# An antibody at the surface of XisI

The target is the bacterial XisI protein: MEGMNYPELVKTVLARHTEYHASKGTEKELIFDCERNSYLVVHVGWENNERAYGTIIHVDIRDGKIWIQRDFTEEGVASELVDLGVPKTDIVLGFKPPYMRQFTDFASV

The starting antibody Fv, with heavy (H:) and light (L:) chains each numbered sequentially: VH: QVQLVQSGAEVKKPGASVKVSCKAFGYTFTDSVMHWVRQAPGQGLEWVGWIIPEDGDTRYAQKFQGRVTMTRDTSISTAYMELSRLRSDDTAVYYCARGNPYKLKALDSWGQGTMVTVSS VL: DIQMTQSPSSVSASVGDRVTIACQASQYILLLLNWYQQRPGKAPQLLIYAAAKLQSGVPSRFSGSGSGTDFTLTINSLQPEDFATYYCQQSRSQYLTFGGGTKLEIK

Modelled complex:
Amino acid sequence: MEGMNYPELVKTVLARHTEYHASKGTEKELIFDCERNSYLVVHVGWENNERAYGTIIHVDIRDGKIWIQRDFTEEGVASELVDLGVPKTDIVLGFKPPYMRQFTDFASV
Amino acid sequence: QVQLVQSGAEVKKPGASVKVSCKAFGYTFTDSVMHWVRQAPGQGLEWVGWIIPEDGDTRYAQKFQGRVTMTRDTSISTAYMELSRLRSDDTAVYYCARGNPYKLKALDSWGQGTMVTVSS
Amino acid sequence: DIQMTQSPSSVSASVGDRVTIACQASQYILLLLNWYQQRPGKAPQLLIYAAAKLQSGVPSRFSGSGSGTDFTLTINSLQPEDFATYYCQQSRSQYLTFGGGTKLEIK
């Protein structure tokens, strides 16, 4: 697809994960560093006097490929990107050890 | 495949209430969001609100806040929209539509519509 | 609320023509823009989601483009069955909104 804009696709997928089912006392923060091409969803807040904090999704764009560094979603960020037309060969499952990536349909690097 | 079947046309007087049903077929009812959209004669589409069938959570357009109630019965895969204190400008076709979370909340299946006529 | 402005409100064209419909959002909506076709007397049907992704069964003469605030639906080689009204709709907000519609009339 001509003119595929990976930053916009990644931001769109991440923004989707912040719209439904927000818990009381917590929020999901979108952190988009467009200079470094790093895109995060961070869970932030308090639940029943316990700190709710952690990165739910972390995606980097490097050398024309989408690196999924962390994905704690049920849907799977990689699957969502593929459904939007991103070739599997442009997606790297960065959360897997390098030697394991060859056993997927995704890119190794 | 995916099908949404709505209840039949209603004629109401101003001040009354109407309750429209939408029965879902061909998918797991609790896996999607159900939207309601209306269209007055000769006019465009207007979003009324949504319900999440799994837990019953709702959101309504501000214009309908306080007059609309959306509910569901998961045992029969049916969503409901009730609009109270009807006015003549509530005359419209009311659609249910499935919001597909895997298509970024696109409304990928629509009911046939229910005509609600409000006249004195 | 995110307001959606469609233009033109109507257009007349001939079979075989290329038609372009514009949609503008009042706020930045990424790629969260969908297009619907509504034929007279029928329910709307999804054409395009995520600005440019064709829904299953939609002919390839339909295409979408844009991101952010400015979006376009293009119909190449217009066919008689394309006589309909077209709506854009944003889903960036939990409060969905539609454009005012564009009525396509075939000469």
């Amino acid at each position: 697809m001509e003119g595929m804009n990976y930053p916009e696709l990644v931001k769109t997928v991440l923004a989707r994960h912040t719209e439904y089912h927000a818990s009381k006392g917590t929020e999901k923060e979108l952190i988009f560093d467009c200079e470094r091409n790093s895109y995060l969803v961070v869970h932030v807040g308090w639940e029943n006097n316990e700190r709710a904090y952690g990165t739910i999704i972390h995606v980097d764009i490097r050398d024309g490929k989408i690196w999924i560094q962390r994905d704690f979603t049920e849907e799977g960020v990689a699957s969502e990107l593929v459904d939007l037309g991103v070739p599997k060969t442009d997606i790297v499952l960065g959360f897997k050890p390098p030697y394991m990536r060859q056993f997927t349909d995704f890119a190794s690097v | 495949q995916v099908q949404l079947v709505q209840s039949g046309a209603e004629v109401k007087k101003p001040g009354a209430s109407v309750k429209v049903s939408c029965k879902a077929f061909g998918y797991t009812f609790t896996d999607s969001v159900m939207h309601w959209v209306r269209q007055a004669p000769g006019q465009g589409l207007e979003w009324v609100g949504w319900i999440i069938p799994e837990d019953g959570d709702t959101r309504y357009a501000q214009k309908f806040q306080g007059r609309v109630t959306m509910t569901r019965d998961t045992s029969i895969s049916t969503a409901y929209m009730e609009l109270s204190r009807l006015r003549s400008d509530d005359t419209a076709v009311y659609y249910c539509a499935r919001g597909n979370p895997y298509k970024l909340k696109a409304l990928d299946s629509w009911g046939q519509g229910t005509m609600v006529t409000v006249s004195s | 609320d995110i307001q959606m402005t469609q233009s033109p409100s109507s257009v007349s064209a001939s079979v075989g023509d290329r038609v372009t419909i514009a949609c503008q959002a009042s706020q930045y909506i990424l790629l969260l823009l969908n297009w619907y076709q509504q034929r007279p007397g029928k329910a709307p049907q999804l054409l395009i989601y995520a600005a440019a992704k064709l829904q299953s069964g939609v002919p390839s003469r339909f295409s979408g483009s844009g991101s952010g605030t400015d979006f376009t639906l293009t119909i190449n080689s217009l066919q008689p069955e394309d006589f309909a009204t077209y709506y854009c709709q944003q889903s960036r907000s939990q409060y969905l909104t539609f454009g005012g519609g564009t009525k396509l009339e075939i000469k």

All structures and shifts in binding described here are computed predictions, with no measurement to confirm them.

## CDR-H3 beside R16

The first design, H:P101K, is predicted to strengthen binding and becomes the running best. Proline's backbone hydrogen bond to R16 (unprefixed residues are the target's) gives way to a lysine lying against E75, plausibly a good match of charges. Elsewhere, L:Y49 gains a hydrogen bond to D83, and H:K105 loses its salt bridge with E19.

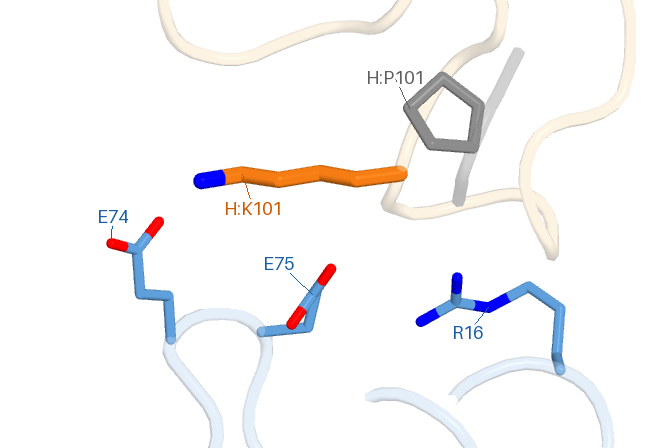
H:P101K, with the old side chain gray, the new one orange, and target residues R16, E74 and E75 blue. These views use one predicted model apiece and draw its polar contacts as dashes; the text counts only contacts that most of the models share.

Predicted binding strengthens again with H:K105G, which is carried forward. The lysine rests against Y20 and the similarly charged R16, whereas glycine only grazes R16. Relief from that repulsion probably outweighs the lost packing and the loss of the L:Y49 bond to D83.

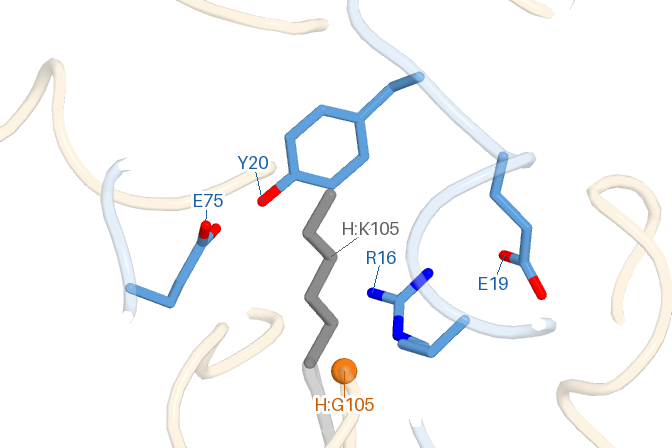
H:K105G beside R16, E19 and Y20.

## CDR-L1 and CDR-H2

L:L31H is predicted to weaken binding sharply and is dropped. Leucine nestles against E8, L9 and T12 on a target helix, with a backbone hydrogen bond to T12. The histidine variant cannot be placed reliably, so a poor fit for its polar ring is only a guess.

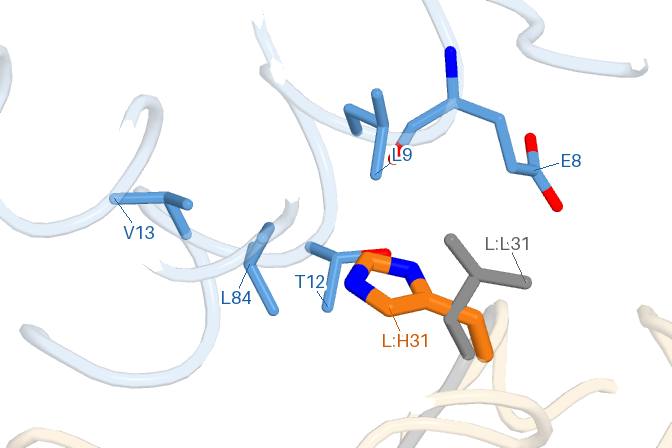
L:L31H laid onto the earlier design's pose, near E8, L9 and T12.

With H:I52L, modelled binding is essentially unchanged, and isoleucine stays. It touches Y20, while leucine finds no consistent partner, suggesting that this contact contributes little here.

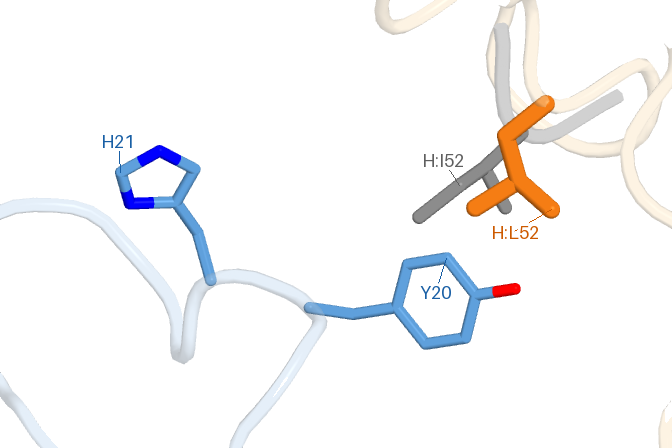
H:I52L beside Y20 and H21.

## Around E75 and D83

Pairing H:Y102H with L:S91F is expected to weaken binding, so neither is kept. Histidine trades tyrosine's contact with E75 for a hydrogen bond to D83. Where serine skims E19, phenylalanine leans on R16 and makes a backbone hydrogen bond to it. H:K101 loses its hold on E74 and E75, but the cost cannot be assigned to either replacement.

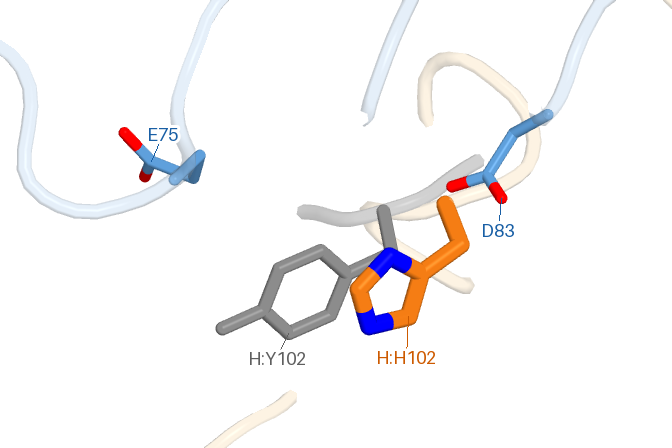
H:Y102H with E75 and D83.

H:Y102R alone is predicted to strengthen binding, giving a new running best. Arginine also leaves E75, but forms a salt bridge with D83, while L:L32 and L:S91 pick up contacts with R16. H:K101 again loses E74 and E75, so a full positive charge reaching the acidic D83 may be what makes this trade worthwhile.

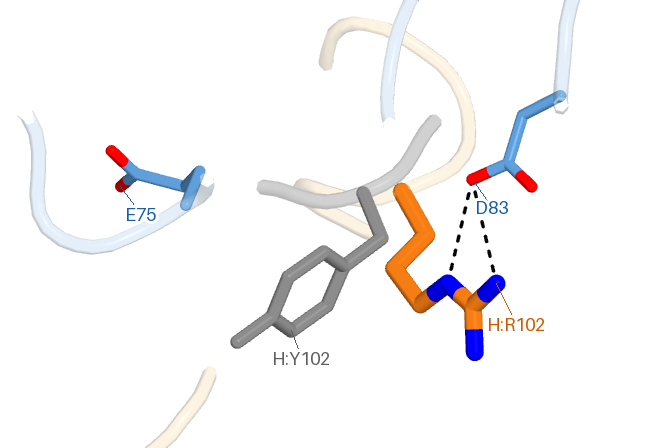
H:Y102R with E75 and D83.

## Along the T12 helix

A large predicted weakening follows L:L32W, and leucine stays. It sits against T12 and R16, whereas the tryptophan variant has no dependable placement. The large ring may simply not fit, though there are no contacts to confirm this.

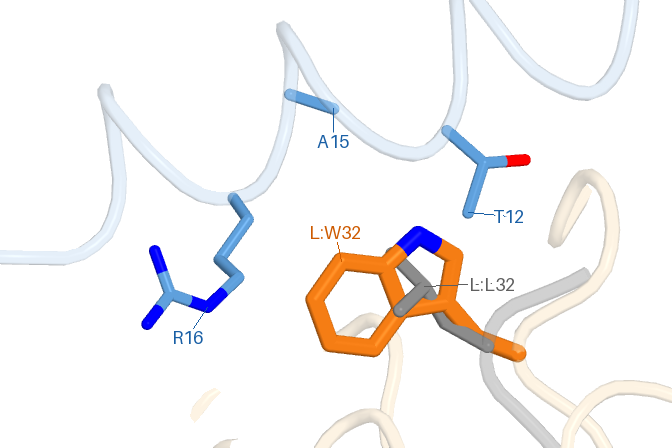
L:L32W near T12, A15 and R16.

Together, H:R59S and L:L32I weaken computed binding and are set aside. Serine loses arginine's faint contact with H21, isoleucine keeps leucine's partners T12 and R16, and H:L104 gains contact with T12. These small shifts neither explain the result nor single out a replacement.

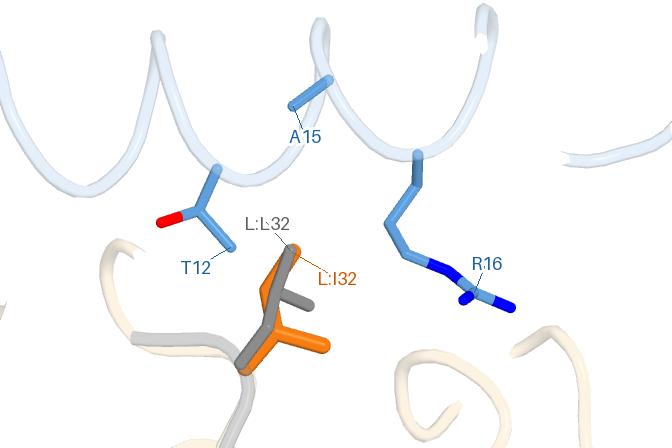
L:L32I near T12, A15 and R16.

L:L30E is predicted to weaken binding greatly and is also dropped. Glutamate lies against K11 and T12 just as leucine does, but forms no salt bridge with K11, and the framework residue L:S67 loses its hydrogen bond to E8. Partly burying an unpaired charge is a likely cost.

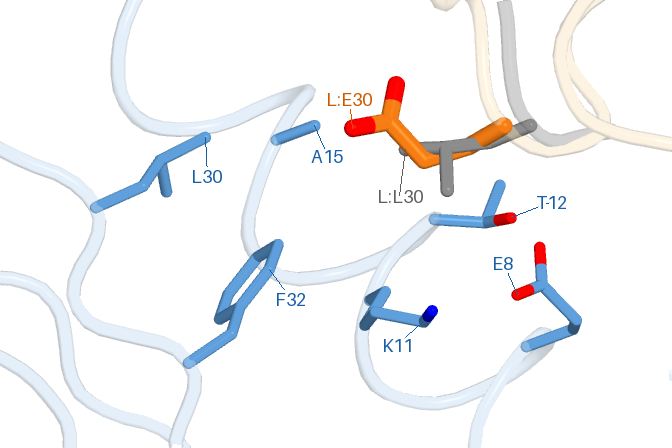
L:L30E with E8, K11 and T12.

## The E19 and Y20 loop

Combining H:G105Y with L:Q94S strengthens predicted binding, and both enter the running best. Tyrosine reaches where glycine cannot, lying against R16 and Y20 and hydrogen bonding to R16 without lysine's repulsion. Where glutamine only brushes E19, serine makes backbone and side-chain hydrogen bonds with it and fits against Y20. H:H35 also engages Y20, although R16 loses its backbone hydrogen bonds with H:L104 and L:S91. This design alone cannot divide the credit.

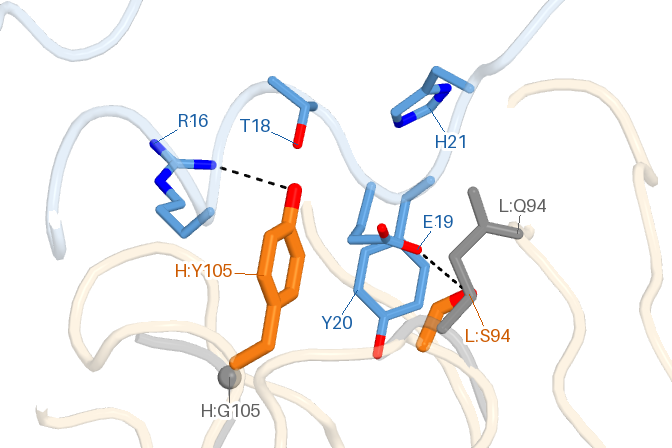
L:Q94S and H:G105Y around R16, E19 and Y20.

The reversal H:Y105G, made alongside L:K53V, is expected to weaken binding and is not kept. Glycine gives up tyrosine's grip on R16 and Y20, and H:V33 and H:H35 also let go of Y20. Valine loses lysine's hydrogen bond to the D83 backbone and most of its contact with L84. Either set of losses could matter.

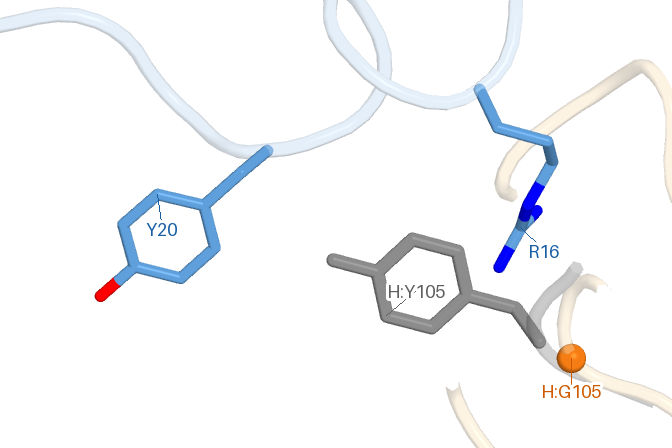
H:Y105G beside R16 and Y20.

Modelled binding weakens with H:V33I, so valine remains. Both side chains touch Y20, but with isoleucine, H:H35 loses its hydrogen bond and packing there, and H:I52 loses H21. The extra methyl group seems to disturb how its neighbours meet the loop.

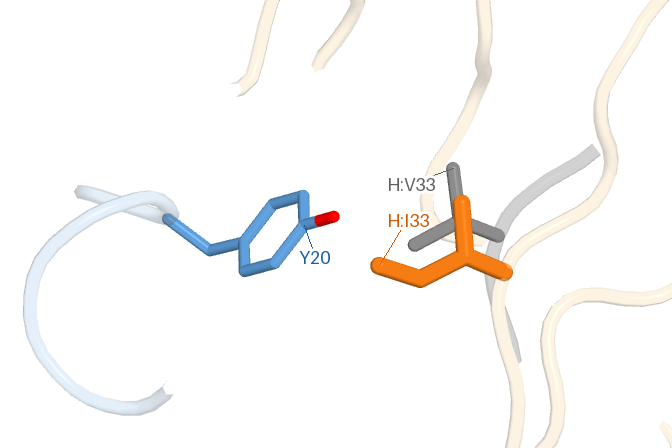
H:V33I beside Y20.

L:S94K is predicted to weaken binding, leaving the running best as it is. Lysine might look like a natural partner for E19, yet no salt bridge appears. The backbone hydrogen bond survives, but serine's side-chain bond to E19 and its contact with Y20 go, as does the H:H35 bond to Y20.

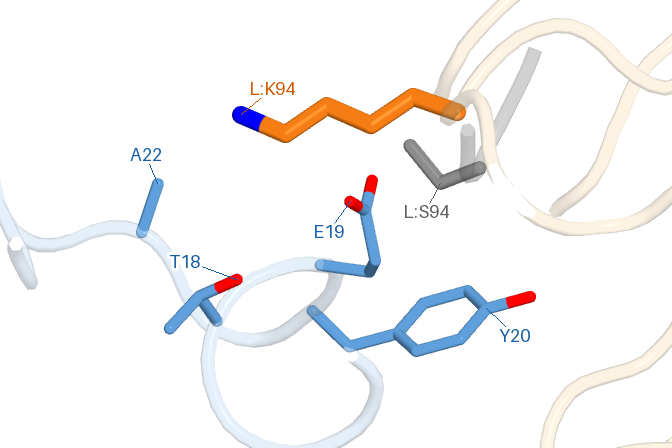
L:S94K with E19, Y20 and A22.

## From T12 to A22

For L:L32Q, the prediction is much weaker binding, and leucine is retained. Glutamine still touches T12, but H:H35 disengages from Y20 and L:S94 loses a hydrogen bond to E19. Taken with the tryptophan result, this suggests that the site suits a nonpolar side chain of moderate size.

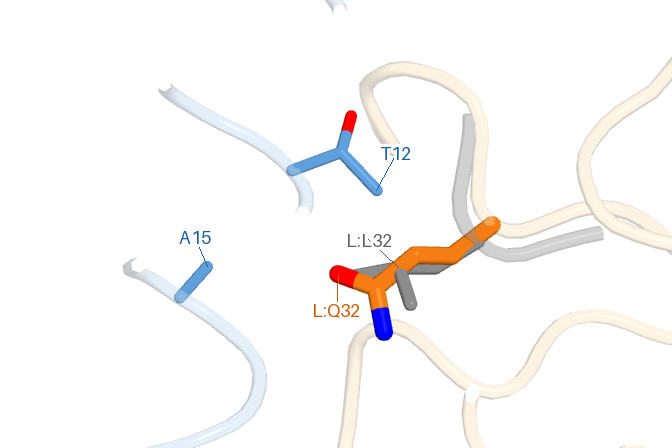
L:L32Q near T12 and A15.

H:R59F weakens computed binding and is left behind. Arginine just reaches A22, while phenylalanine has no lasting contact. The effect may be indirect: H:Y105 loses its hydrogen bond to R16, L:S94 leaves Y20, and the H:K101 salt bridge moves from E75 to E74.

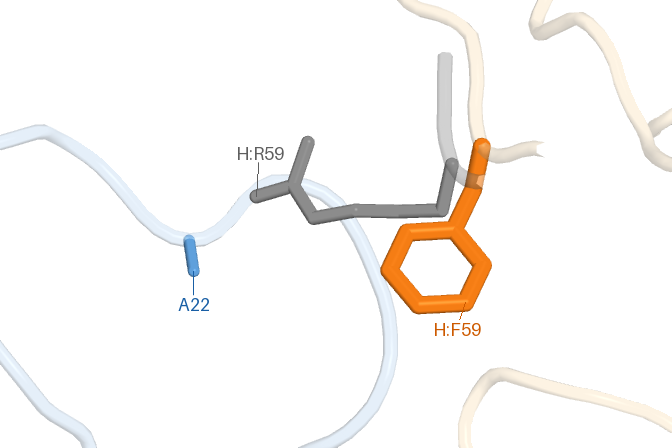
H:R59F near A22.

Restoring glutamine with L:S94Q is predicted to weaken binding, so serine stays. Of serine's contacts with E19 and Y20, only the backbone hydrogen bond to E19 remains, and H:Y105 loses its bond to R16. This reversal isolates a contribution from serine when H:Y105 is present. A short hydroxyl side chain apparently fits better than glutamine or lysine.

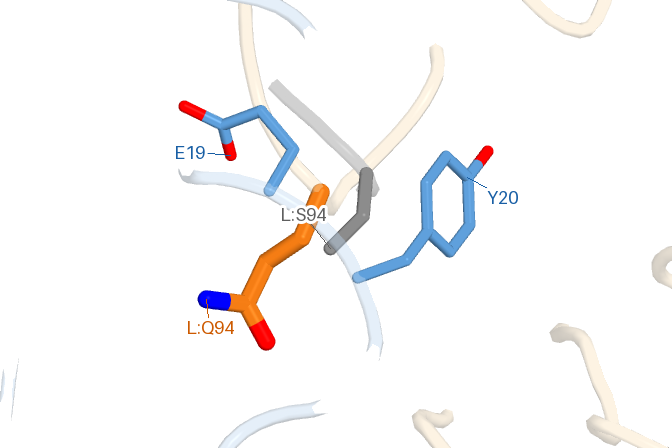
L:S94Q beside E19 and Y20.

## The acidic residues E19, E75 and D83

H:K101L with L:R92H is expected to weaken binding severely, and neither is adopted. Leucine still touches E75 and gains a backbone hydrogen bond to R16, but cannot make lysine's salt bridge with E75. Histidine hardly reaches E19, which arginine holds in a salt bridge. Lost charge pairing is a likely cause, though each position's share is unknown.

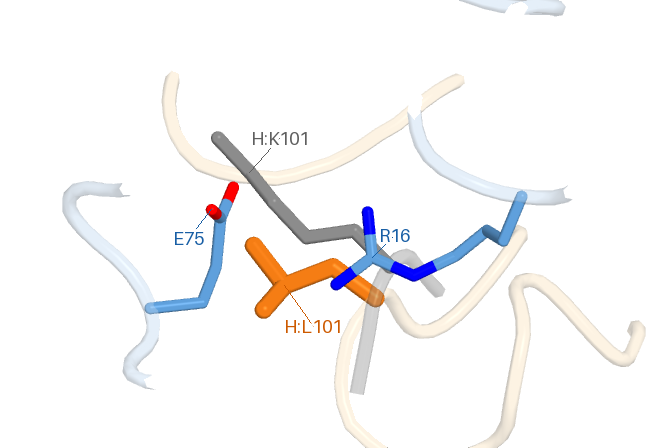
H:K101L with R16 and E75.

Predicted binding also falls steeply when L:K53V accompanies L:R92Y, so the running best stands. Valine keeps contact with L84 but loses the bond to the D83 backbone, and tyrosine reduces the E19 salt bridge to a glancing touch. As in the previous design, H:H35 comes away from Y20. Both results point toward L:R92, although it is never replaced alone.

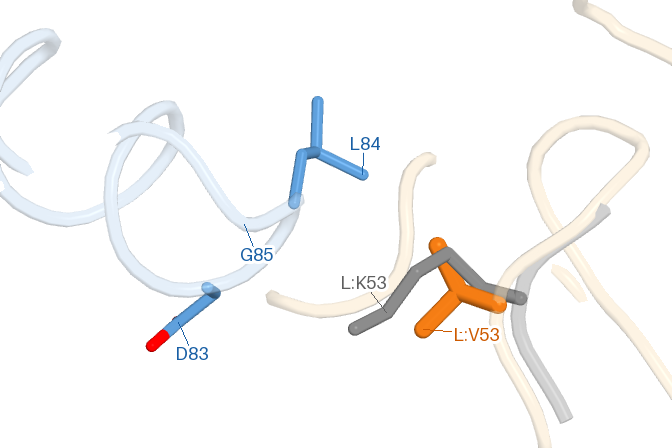
L:K53V near D83, L84 and G85.

## The whole interface

The best design overall carries H:P101K, H:Y102R, H:K105Y and L:Q94S. Its interface is modelled with confidence, and it is predicted to bind far more strongly than the start.

Its sequence: VH: QVQLVQSGAEVKKPGASVKVSCKAFGYTFTDSVMHWVRQAPGQGLEWVGWIIPEDGDTRYAQKFQGRVTMTRDTSISTAYMELSRLRSDDTAVYYCARGNKRKLYALDSWGQGTMVTVSS VL: DIQMTQSPSSVSASVGDRVTIACQASQYILLLLNWYQQRPGKAPQLLIYAAAKLQSGVPSRFSGSGSGTDFTLTINSLQPEDFATYYCQQSRSSYLTFGGGTKLEIK

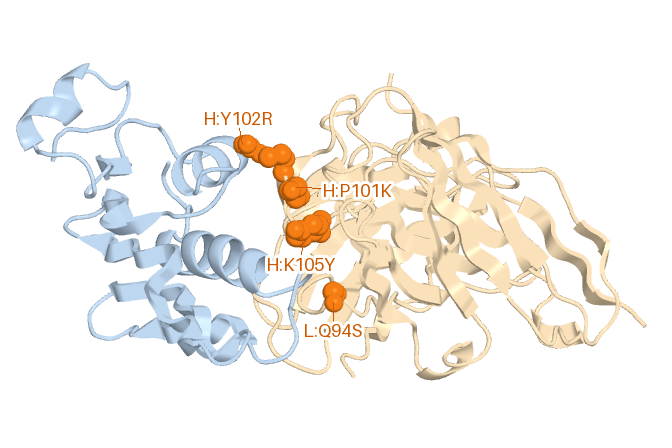
The final complex, with XisI pale blue, the antibody pale orange, and side chains that differ from the start as orange spheres.

Along the T12 helix, the predictions favor the leucines L:L30, L:L31 and L:L32. The charged, polar and bulky replacements tried singly there all carry large predicted costs.

At the acidic residues they favor long, positive side chains: H:K101 for E75, H:R102 for D83 and, on less direct evidence, L:R92 for E19. Positive charge is best avoided at H:105, beside R16. Even glycine does better there than lysine, and the best design uses a neutral, hydrogen-bonding tyrosine, whose separate contribution is untested.

At the E19 and Y20 loop, the predictions favor the small, polar L:S94 and an undisturbed cradle of H:V33, H:H35, H:W50 and H:Y105 around Y20. H:52 tolerates leucine, but larger side chains at H:33 or L:94 are expected to weaken binding, even when their chemistry looks like a match.